Substitutions in a minibinder against ATP synthase subunit delta

The target is ATP synthase subunit delta from an Acidobacteriota bacterium.

Target sequence: MTSAVTRRYARALADVALEERRADQVLGELQTVRQLLIDYPQLFEALTNPALPFARKRTILEAVAPRIPVSHTTLNFLLVLLRAARLGQFEQVLEAYQMALDESRGVVRGTVSSAKSLDQLTQARLESMLTDRTGKTVSLSYVEDSSLIGGVKVQLGSTIFDGSIRAQLKQIKEQLKAE

Starting binder sequence: GNELPFLFEPEVRMAIFFLKAIFRDLPEYRDEFLDELEEFFEEVEEEGLSLKEFLEKLKKRIEKFFEKYPGELEEPKKEFEEMMEVFLEKIEEQ

The predicted pose of the binder on its target:
Amino acid sequence: MTSAVTRRYARALADVALEERRADQVLGELQTVRQLLIDYPQLFEALTNPALPFARKRTILEAVAPRIPVSHTTLNFLLVLLRAARLGQFEQVLEAYQMALDESRGVVRGTVSSAKSLDQLTQARLESMLTDRTGKTVSLSYVEDSSLIGGVKVQLGSTIFDGSIRAQLKQIKEQLKAE
Amino acid sequence: GNELPFLFEPEVRMAIFFLKAIFRDLPEYRDEFLDELEEFFEEVEEEGLSLKEFLEKLKKRIEKFFEKYPGELEEPKKEFEEMMEVFLEKIEEQ
Repeated sequence: MTSAVTRRYARALADVALEERRADQVLGELQTVRQLLIDYPQLFEALTNPALPFARKRTILEAVAPRIPVSHTTLNFLLVLLRAARLGQFEQVLEAYQMALDESRGVVRGTVSSAKSLDQLTQARLESMLTDRTGKTVSLSYVEDSSLIGGVKVQLGSTIFDGSIRAQLKQIKEQLKAE
Repeated sequence: GNELPFLFEPEVRMAIFFLKAIFRDLPEYRDEFLDELEEFFEEVEEEGLSLKEFLEKLKKRIEKFFEKYPGELEEPKKEFEEMMEVFLEKIEEQ
């Protein structure tokens, strides 16, 4: 999935940003950069073009940076990615940064997919169970997926659980014990 | 002495945290690396270096350390060199 070097760049950025008490600001800046690259495919093509020398790509990026805008910390990070030819993997970079923050903050992030929306009581029970079992703050997003014939799919980190909510909670519990 | 050159400069901070991330992944080299880094800081403390000179010397010292272990530290060495090249080029334009 995400390469070791991308995880290291993201961890370094997260540590700097946390020490500066700017971790959420930097996250927002990276999300804005992501959207900019989606909205302006010519910019993305120029910054990822192997035929352009780094100096040209750097000039382009530095011309755009004030319009985003980005902090010095974020700009330095983007220049490092650009030099390493990793800007084309920006979605993976953003994911790695979020994961580094989650690790530092004791957060476990997951997605709950269901054919029909879960009521608030069921959501609260699921979140409470996962919080109790992990000893960490659990952040869940809830998605309706009408292609599910029934039941619930829970993804917690890279682990996918499918089945009834009760069976899913039992499986998550057993996997956490095995580790 | 009393001067830790440029520890608050954004480029130095990112470089130091990147090195910490490398040795979080490779803990068997961490103590030897920290000894090397401490020795480097002691050597440059009184030299009155510019930011550029400091980063150049840091890059050289860390490259020398990585070269002791070319099998395991070759990839981290390349990663660190790419980062330092960006920072040195940026500083030279200023």

All structures and outcomes here come from computation, and none has been measured experimentally.

1. Problem: What does R24K do in binder helix 1? Solution: Computed binding goes down sharply, so the starting design remains the parent sequence. Binder R24 forms a salt bridge with target E103, despite lying near target R11. The variant cannot be placed reliably on the target. Lysine keeps the charge, so arginine's reach or broader hydrogen bonding may matter.

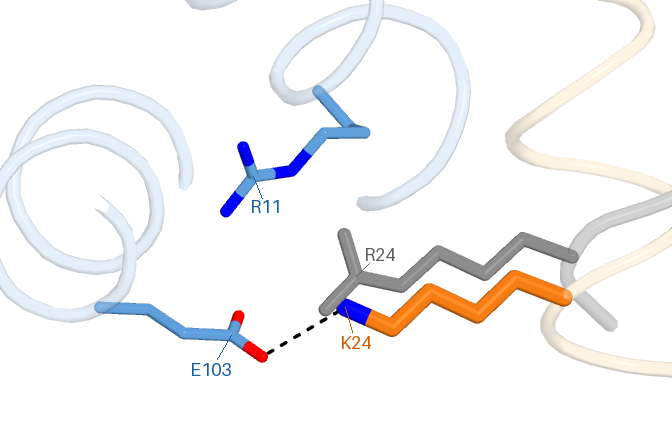
R24K is shown with target R11 and E103, with the old side chain gray, the new one orange and target residues blue. Each close-up shows one of several predicted models, with close polar atoms joined by dashes; the discussion ignores those that don't recur across predictions.

2. Problem: How does F87N in binder helix 4 fare? Solution: It is predicted to be very harmful and is dropped. Binder F87 rests against target N76 and V80, whereas the variant has no dependable bound arrangement. Small, polar asparagine probably cannot replace the ring's nonpolar surface.

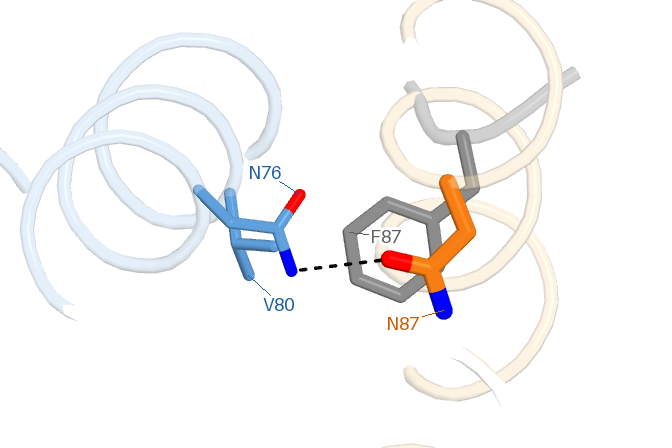
F87N is shown beside target N76 and V80.

3. Problem: What follows from R13Y in binder helix 1 with E82W and K90S in helix 4? Solution: Predicted affinity decreases greatly, and the parent sequence stays. Binder R13 forms salt bridges with target E19 and E20, binder K90 hydrogen-bonds to target N76, and binder E82 only grazes the surface. Losing those polar contacts may hurt, but the variant's placement is uncertain and no substitution can be singled out.

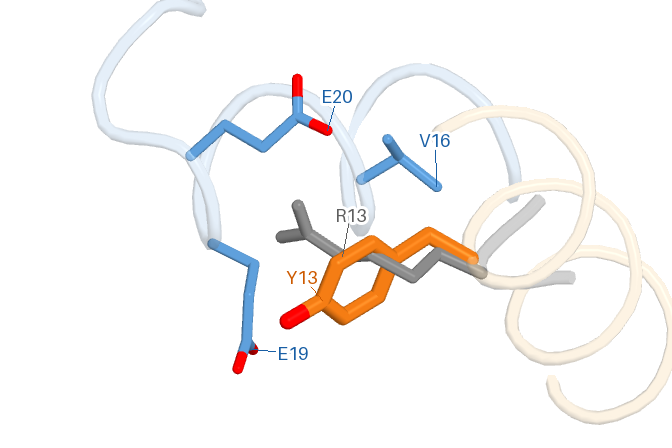
R13Y appears with target V16, E19 and E20.

4. Problem: What happens with E79P, E85D and V86N in binder helix 4? Solution: The predicted effect is strongly negative, and none is kept. Binder E79 and E85 pair with target R8 and R83, respectively, while binder V86 lies against target L79, V80 and R83. No reliable complex emerges. Proline may disturb the helix, aspartate shortens an acidic side chain, and asparagine may suit the nonpolar patch poorly.

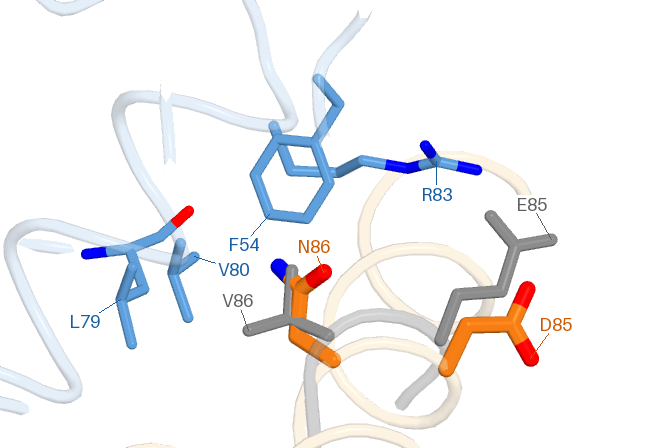
V86N and E85D are overlaid on the parent's pose with target F54, L79, V80 and R83.

5. Problem: How do V86E and E89Q in binder helix 4 fare? Solution: Computed binding goes far down, and both are discarded. Binder E89 only brushes target F54, R58 and R83, whereas binder V86 sits against target L79 and V80. A charge beside those nonpolar residues could be costly, though the variant's placement is too uncertain to tell.

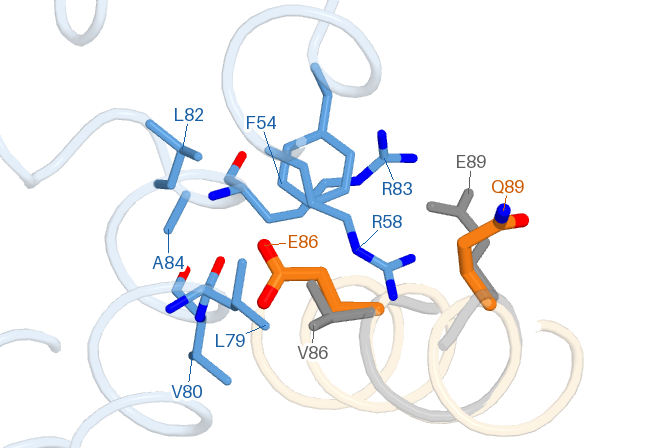
V86E and E89Q are overlaid on the parent's pose with target F54, R58, L79, V80, L82, R83 and A84.

6. Problem: What does M14L do in binder helix 1? Solution: Predicted affinity increases, and this variant becomes the parent sequence. Methionine contacts target L13, while leucine meets target A12, N76 and F77. Its branched side chain appears to fit better between these helical stretches of the target.

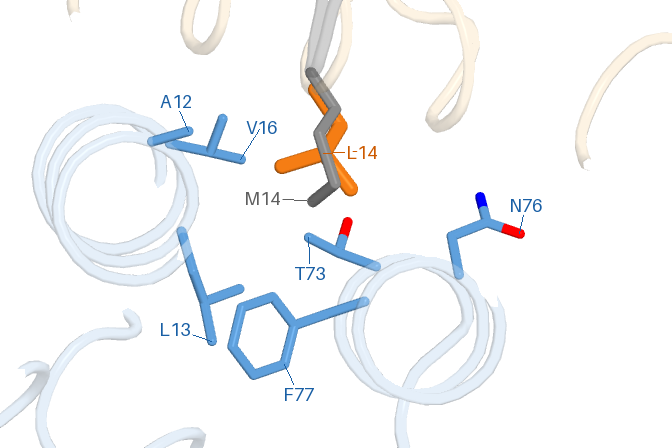
M14L is shown among target A12, L13, V16, T73, N76 and F77.

7. Problem: What follows from R13K and F17H in binder helix 1? Solution: The pair is predicted to be helpful and joins the parent sequence. Binder K13 keeps the salt bridge to target E20, loses the one to E19 and adds packing against V16. Binder H17 preserves the ring contacts with target A12, D15, V16 and E19 and adds a hydrogen bond to E19. A polar ring may suit this acidic patch, but neither substitution is tested alone.

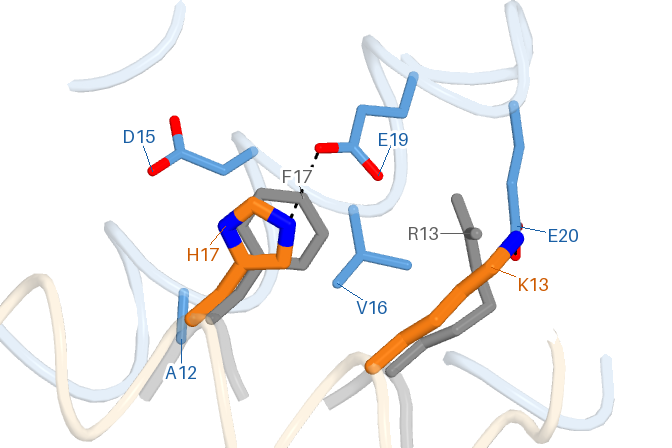
F17H and R13K appear with target A12, D15, V16, E19 and E20.

8. Problem: What happens with L14F and H17N in binder helix 1 plus F87L in helix 4? Solution: The predicted effect is strongly negative, so the parent sequence stands. Three packing sites change together: binder L14 against target A12, N76 and F77, binder H17 around target V16, and binder F87 against target N76 and V80. Their shapes may no longer match, but no trustworthy complex is available to locate the problem.

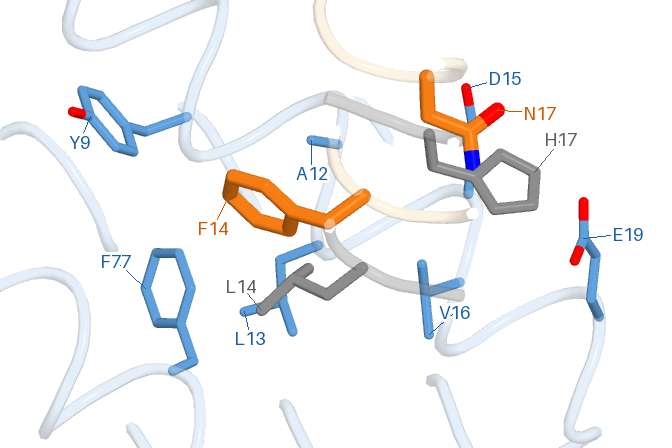
L14F and H17N are shown with target Y9, A12, L13, D15, V16, E19 and F77.

9. Problem: How does E93K in binder helix 4 fare? Solution: It is predicted to be harmless but offers no gain, and the parent sequence is unchanged. A salt bridge to target R58 gives way to two neighbouring positive charges. The contacts do not explain why this costs so little.

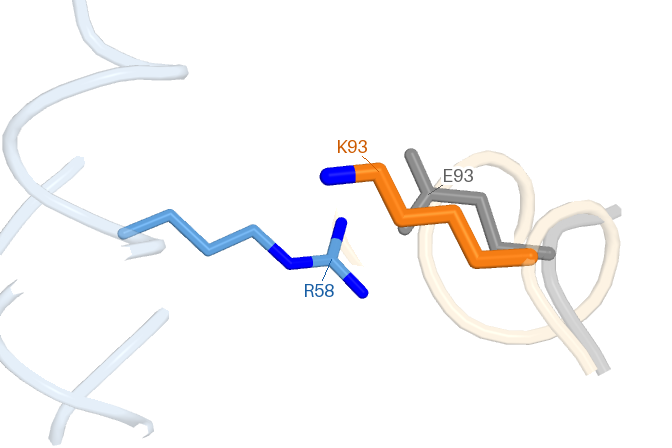
E93K is shown beside target R58.

10. Problem: What does F87L alone do in binder helix 4? Solution: Predicted affinity decreases greatly, and F87 stays. Leucine keeps contact with target N76 but loses V80, while binder L14 loses target F77. Binder K90 shifts from target R58 to N76, and binder V86 and E89 gain contacts with target V80 and R58, respectively. These gains apparently cannot replace the packing that the ring supports.

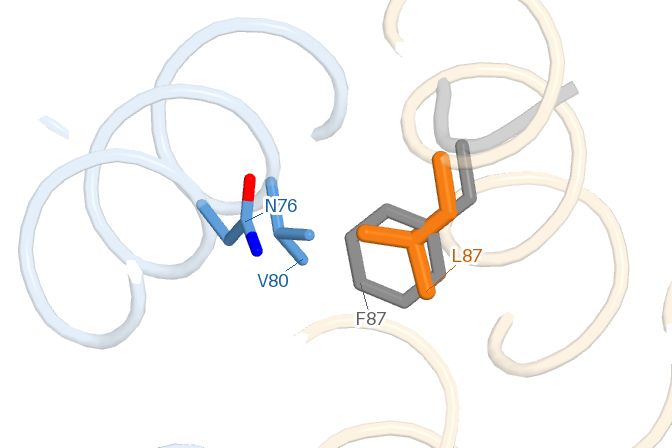
F87L appears with target N76 and V80.

11. Problem: What follows from L26F in a binder loop with E74K and E93K in helix 4? Solution: Computed binding goes up, and all three enter the parent sequence. Binder K93 lies near target R58 but forms a salt bridge with target E62, while binder E89 takes over the pairing with R58. Binder F26 grazes target R8, where leucine had no lasting contact, and binder position 74 makes none before or after. The rearranged charge pairs may help, but E93K alone is neutral, so the gain belongs to the combination.

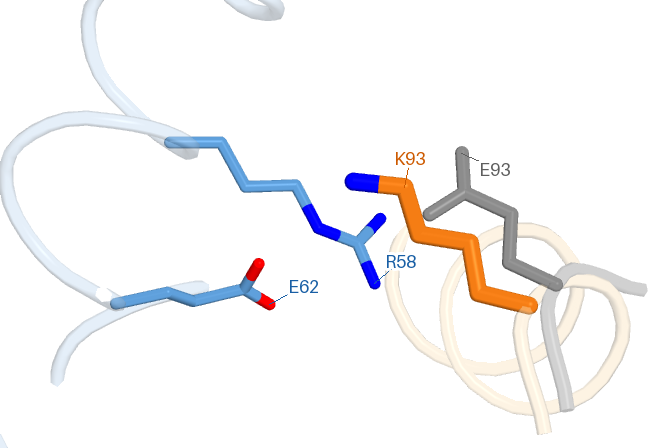
E93K is shown with target R58 and E62.

12. Problem: How does F26A in the binder loop fare with F87D and E89I in helix 4? Solution: The set is predicted to be very harmful and is dropped. No convincing bound arrangement is found. Aspartate puts a charge where the ring met target V80, isoleucine cannot form the salt bridge to target R58, and alanine removes a ring that brushes target R8. Any of these could contribute.

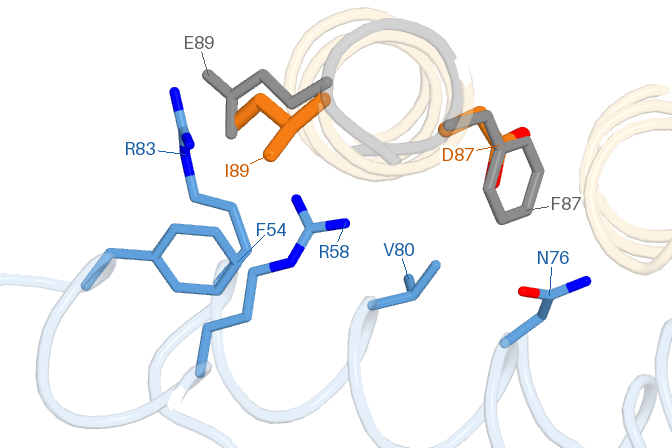
F87D and E89I are overlaid on the parent's pose with target F54, R58, N76, V80 and R83.

13. Problem: What does F87L do in helix 4 of the current parent sequence? Solution: Computed binding goes down, and the substitution is rejected. Leucine again touches target N76 without V80, and binder L14 again loses target F77. This suggests that packing at binder positions 14 and 87 is linked.

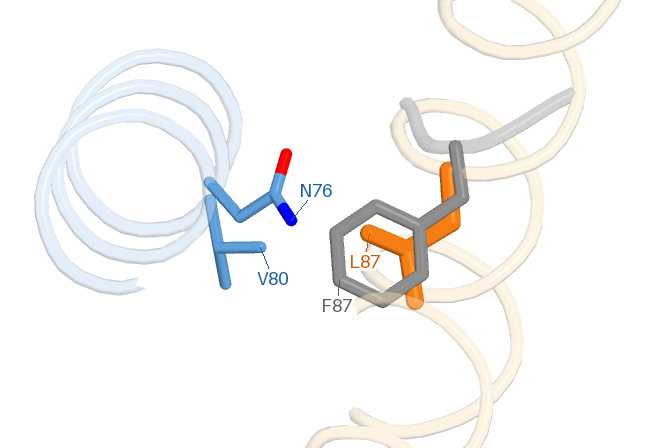
F87L is drawn beside target N76 and V80.

14. Problem: What happens with P10I in binder helix 1 and K90W in helix 4? Solution: The predicted effect is negative, and neither is kept. Binder I10 adds target T73 to proline's contact with H72, and binder W90 trades target R58 for H72, L75 and L79. Binder E11 gains a hydrogen bond to target H72. However, binder L14 moves from target A12, N76 and F77 to L13 and V16, so the added bulk may displace more valuable packing.

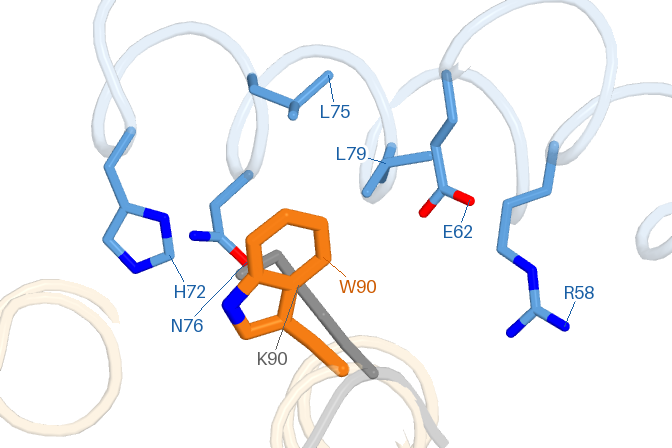
K90W appears with target R58, E62, H72, L75, N76 and L79.

15. Problem: What follows from E11G in binder helix 1 with E79F and E89D in helix 4? Solution: Predicted affinity decreases steeply, leaving the parent sequence in place. Binder E11 touches target N76, binder E79 meets target V5 and pairs with R8, and binder E89 pairs with target R58. The variant has no reliable placement. Glycine's flexibility, the lost charge at position 79 and aspartate's shorter reach are all plausible causes.

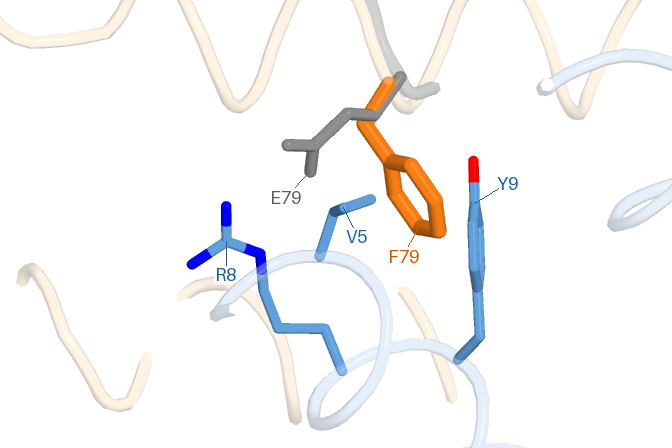
E79F is overlaid on the parent's pose with target V5, R8 and Y9.

16. Problem: How does E45K in binder helix 2 fare with F87L and K93R in helix 4? Solution: Computed binding is about unchanged, and the parent sequence is retained. Binder L87 and L14 again lose target V80 and F77, respectively. Binder R93 keeps the salt bridge to target E62 and adds packing against R58 despite their like charges, while binder position 45 has no lasting target contact either way. The accompanying substitutions appear to offset F87L, possibly through R93, though its role is not isolated.

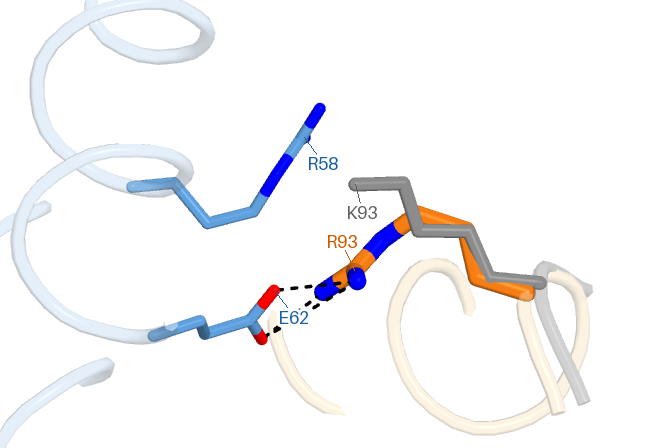
K93R is shown with target R58 and E62.

17. Problem: What happens with L14F in binder helix 1 and V86E in helix 4? Solution: The pair is predicted to be very harmful and is discarded. Binder F14 keeps target A12 and F77 and gains L13 and V16, but loses N76. Binder E86 keeps target L79 and R83, adding contact with V80 and salt bridges to R58 and R83. Meanwhile, binder K13, M83 and F87 lose target V16, Y9 and N76, respectively. The larger side chains may gain their contacts at the expense of the surrounding fit.

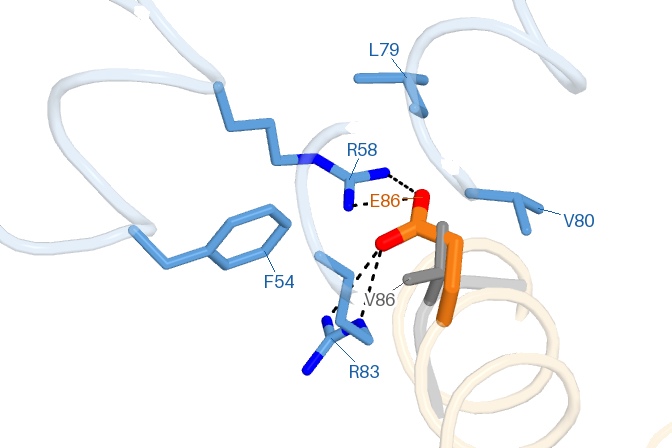
V86E appears with target F54, R58, L79, V80 and R83.

The best design overall is variant 11, which carries R13K, M14L, F17H, L26F, E74K and E93K. Its predicted binding is far better than that of the starting design.

Final binder sequence: GNELPFLFEPEVKLAIHFLKAIFRDFPEYRDEFLDELEEFFEEVEEEGLSLKEFLEKLKKRIEKFFEKYPGELKEPKKEFEEMMEVFLEKIEKQ

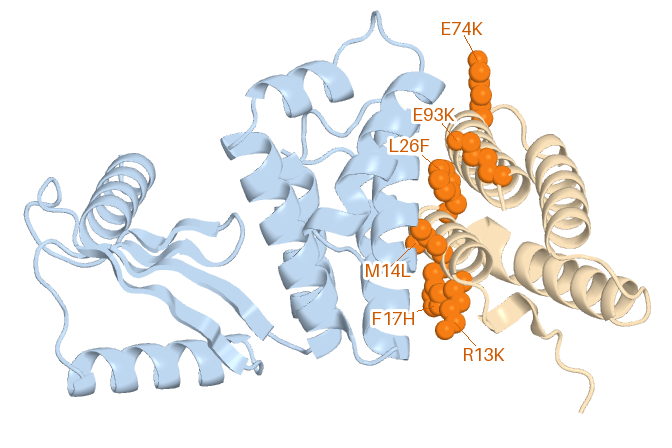
The final complex shows the target in pale blue and the binder in pale orange, with side chains that differ from the start as orange spheres.

The predictions favor a closely fitted nonpolar centre on binder helices 1 and 4. Leucine at position 14 meets target A12, N76 and F77, and phenylalanine at 87 covers target N76 and V80. Valine at 86 lies against target L79 and R83, although its replacements are tested only in combinations. Binder F18 and M83 both contact target Y9 and are never varied.

Around this centre, the favored design matches the target's polar groups. It places lysine at 13 by target E20, histidine at 17 by target E19, arginine at 24 by target E103 and a positive side chain at 93 by target E62. Acidic binder residues 25 and 79 pair with target R8, while 85 and 89 pair with target R83 and R58, respectively.

The predictions argue against lysine at binder position 24, a small polar residue at 87, and leucine at 87 without compensating substitutions. With less certainty, because the evidence comes from combined changes, they also disfavor polar residues at 86, loss of the acid at 79, and bulky rings at 14 or 90.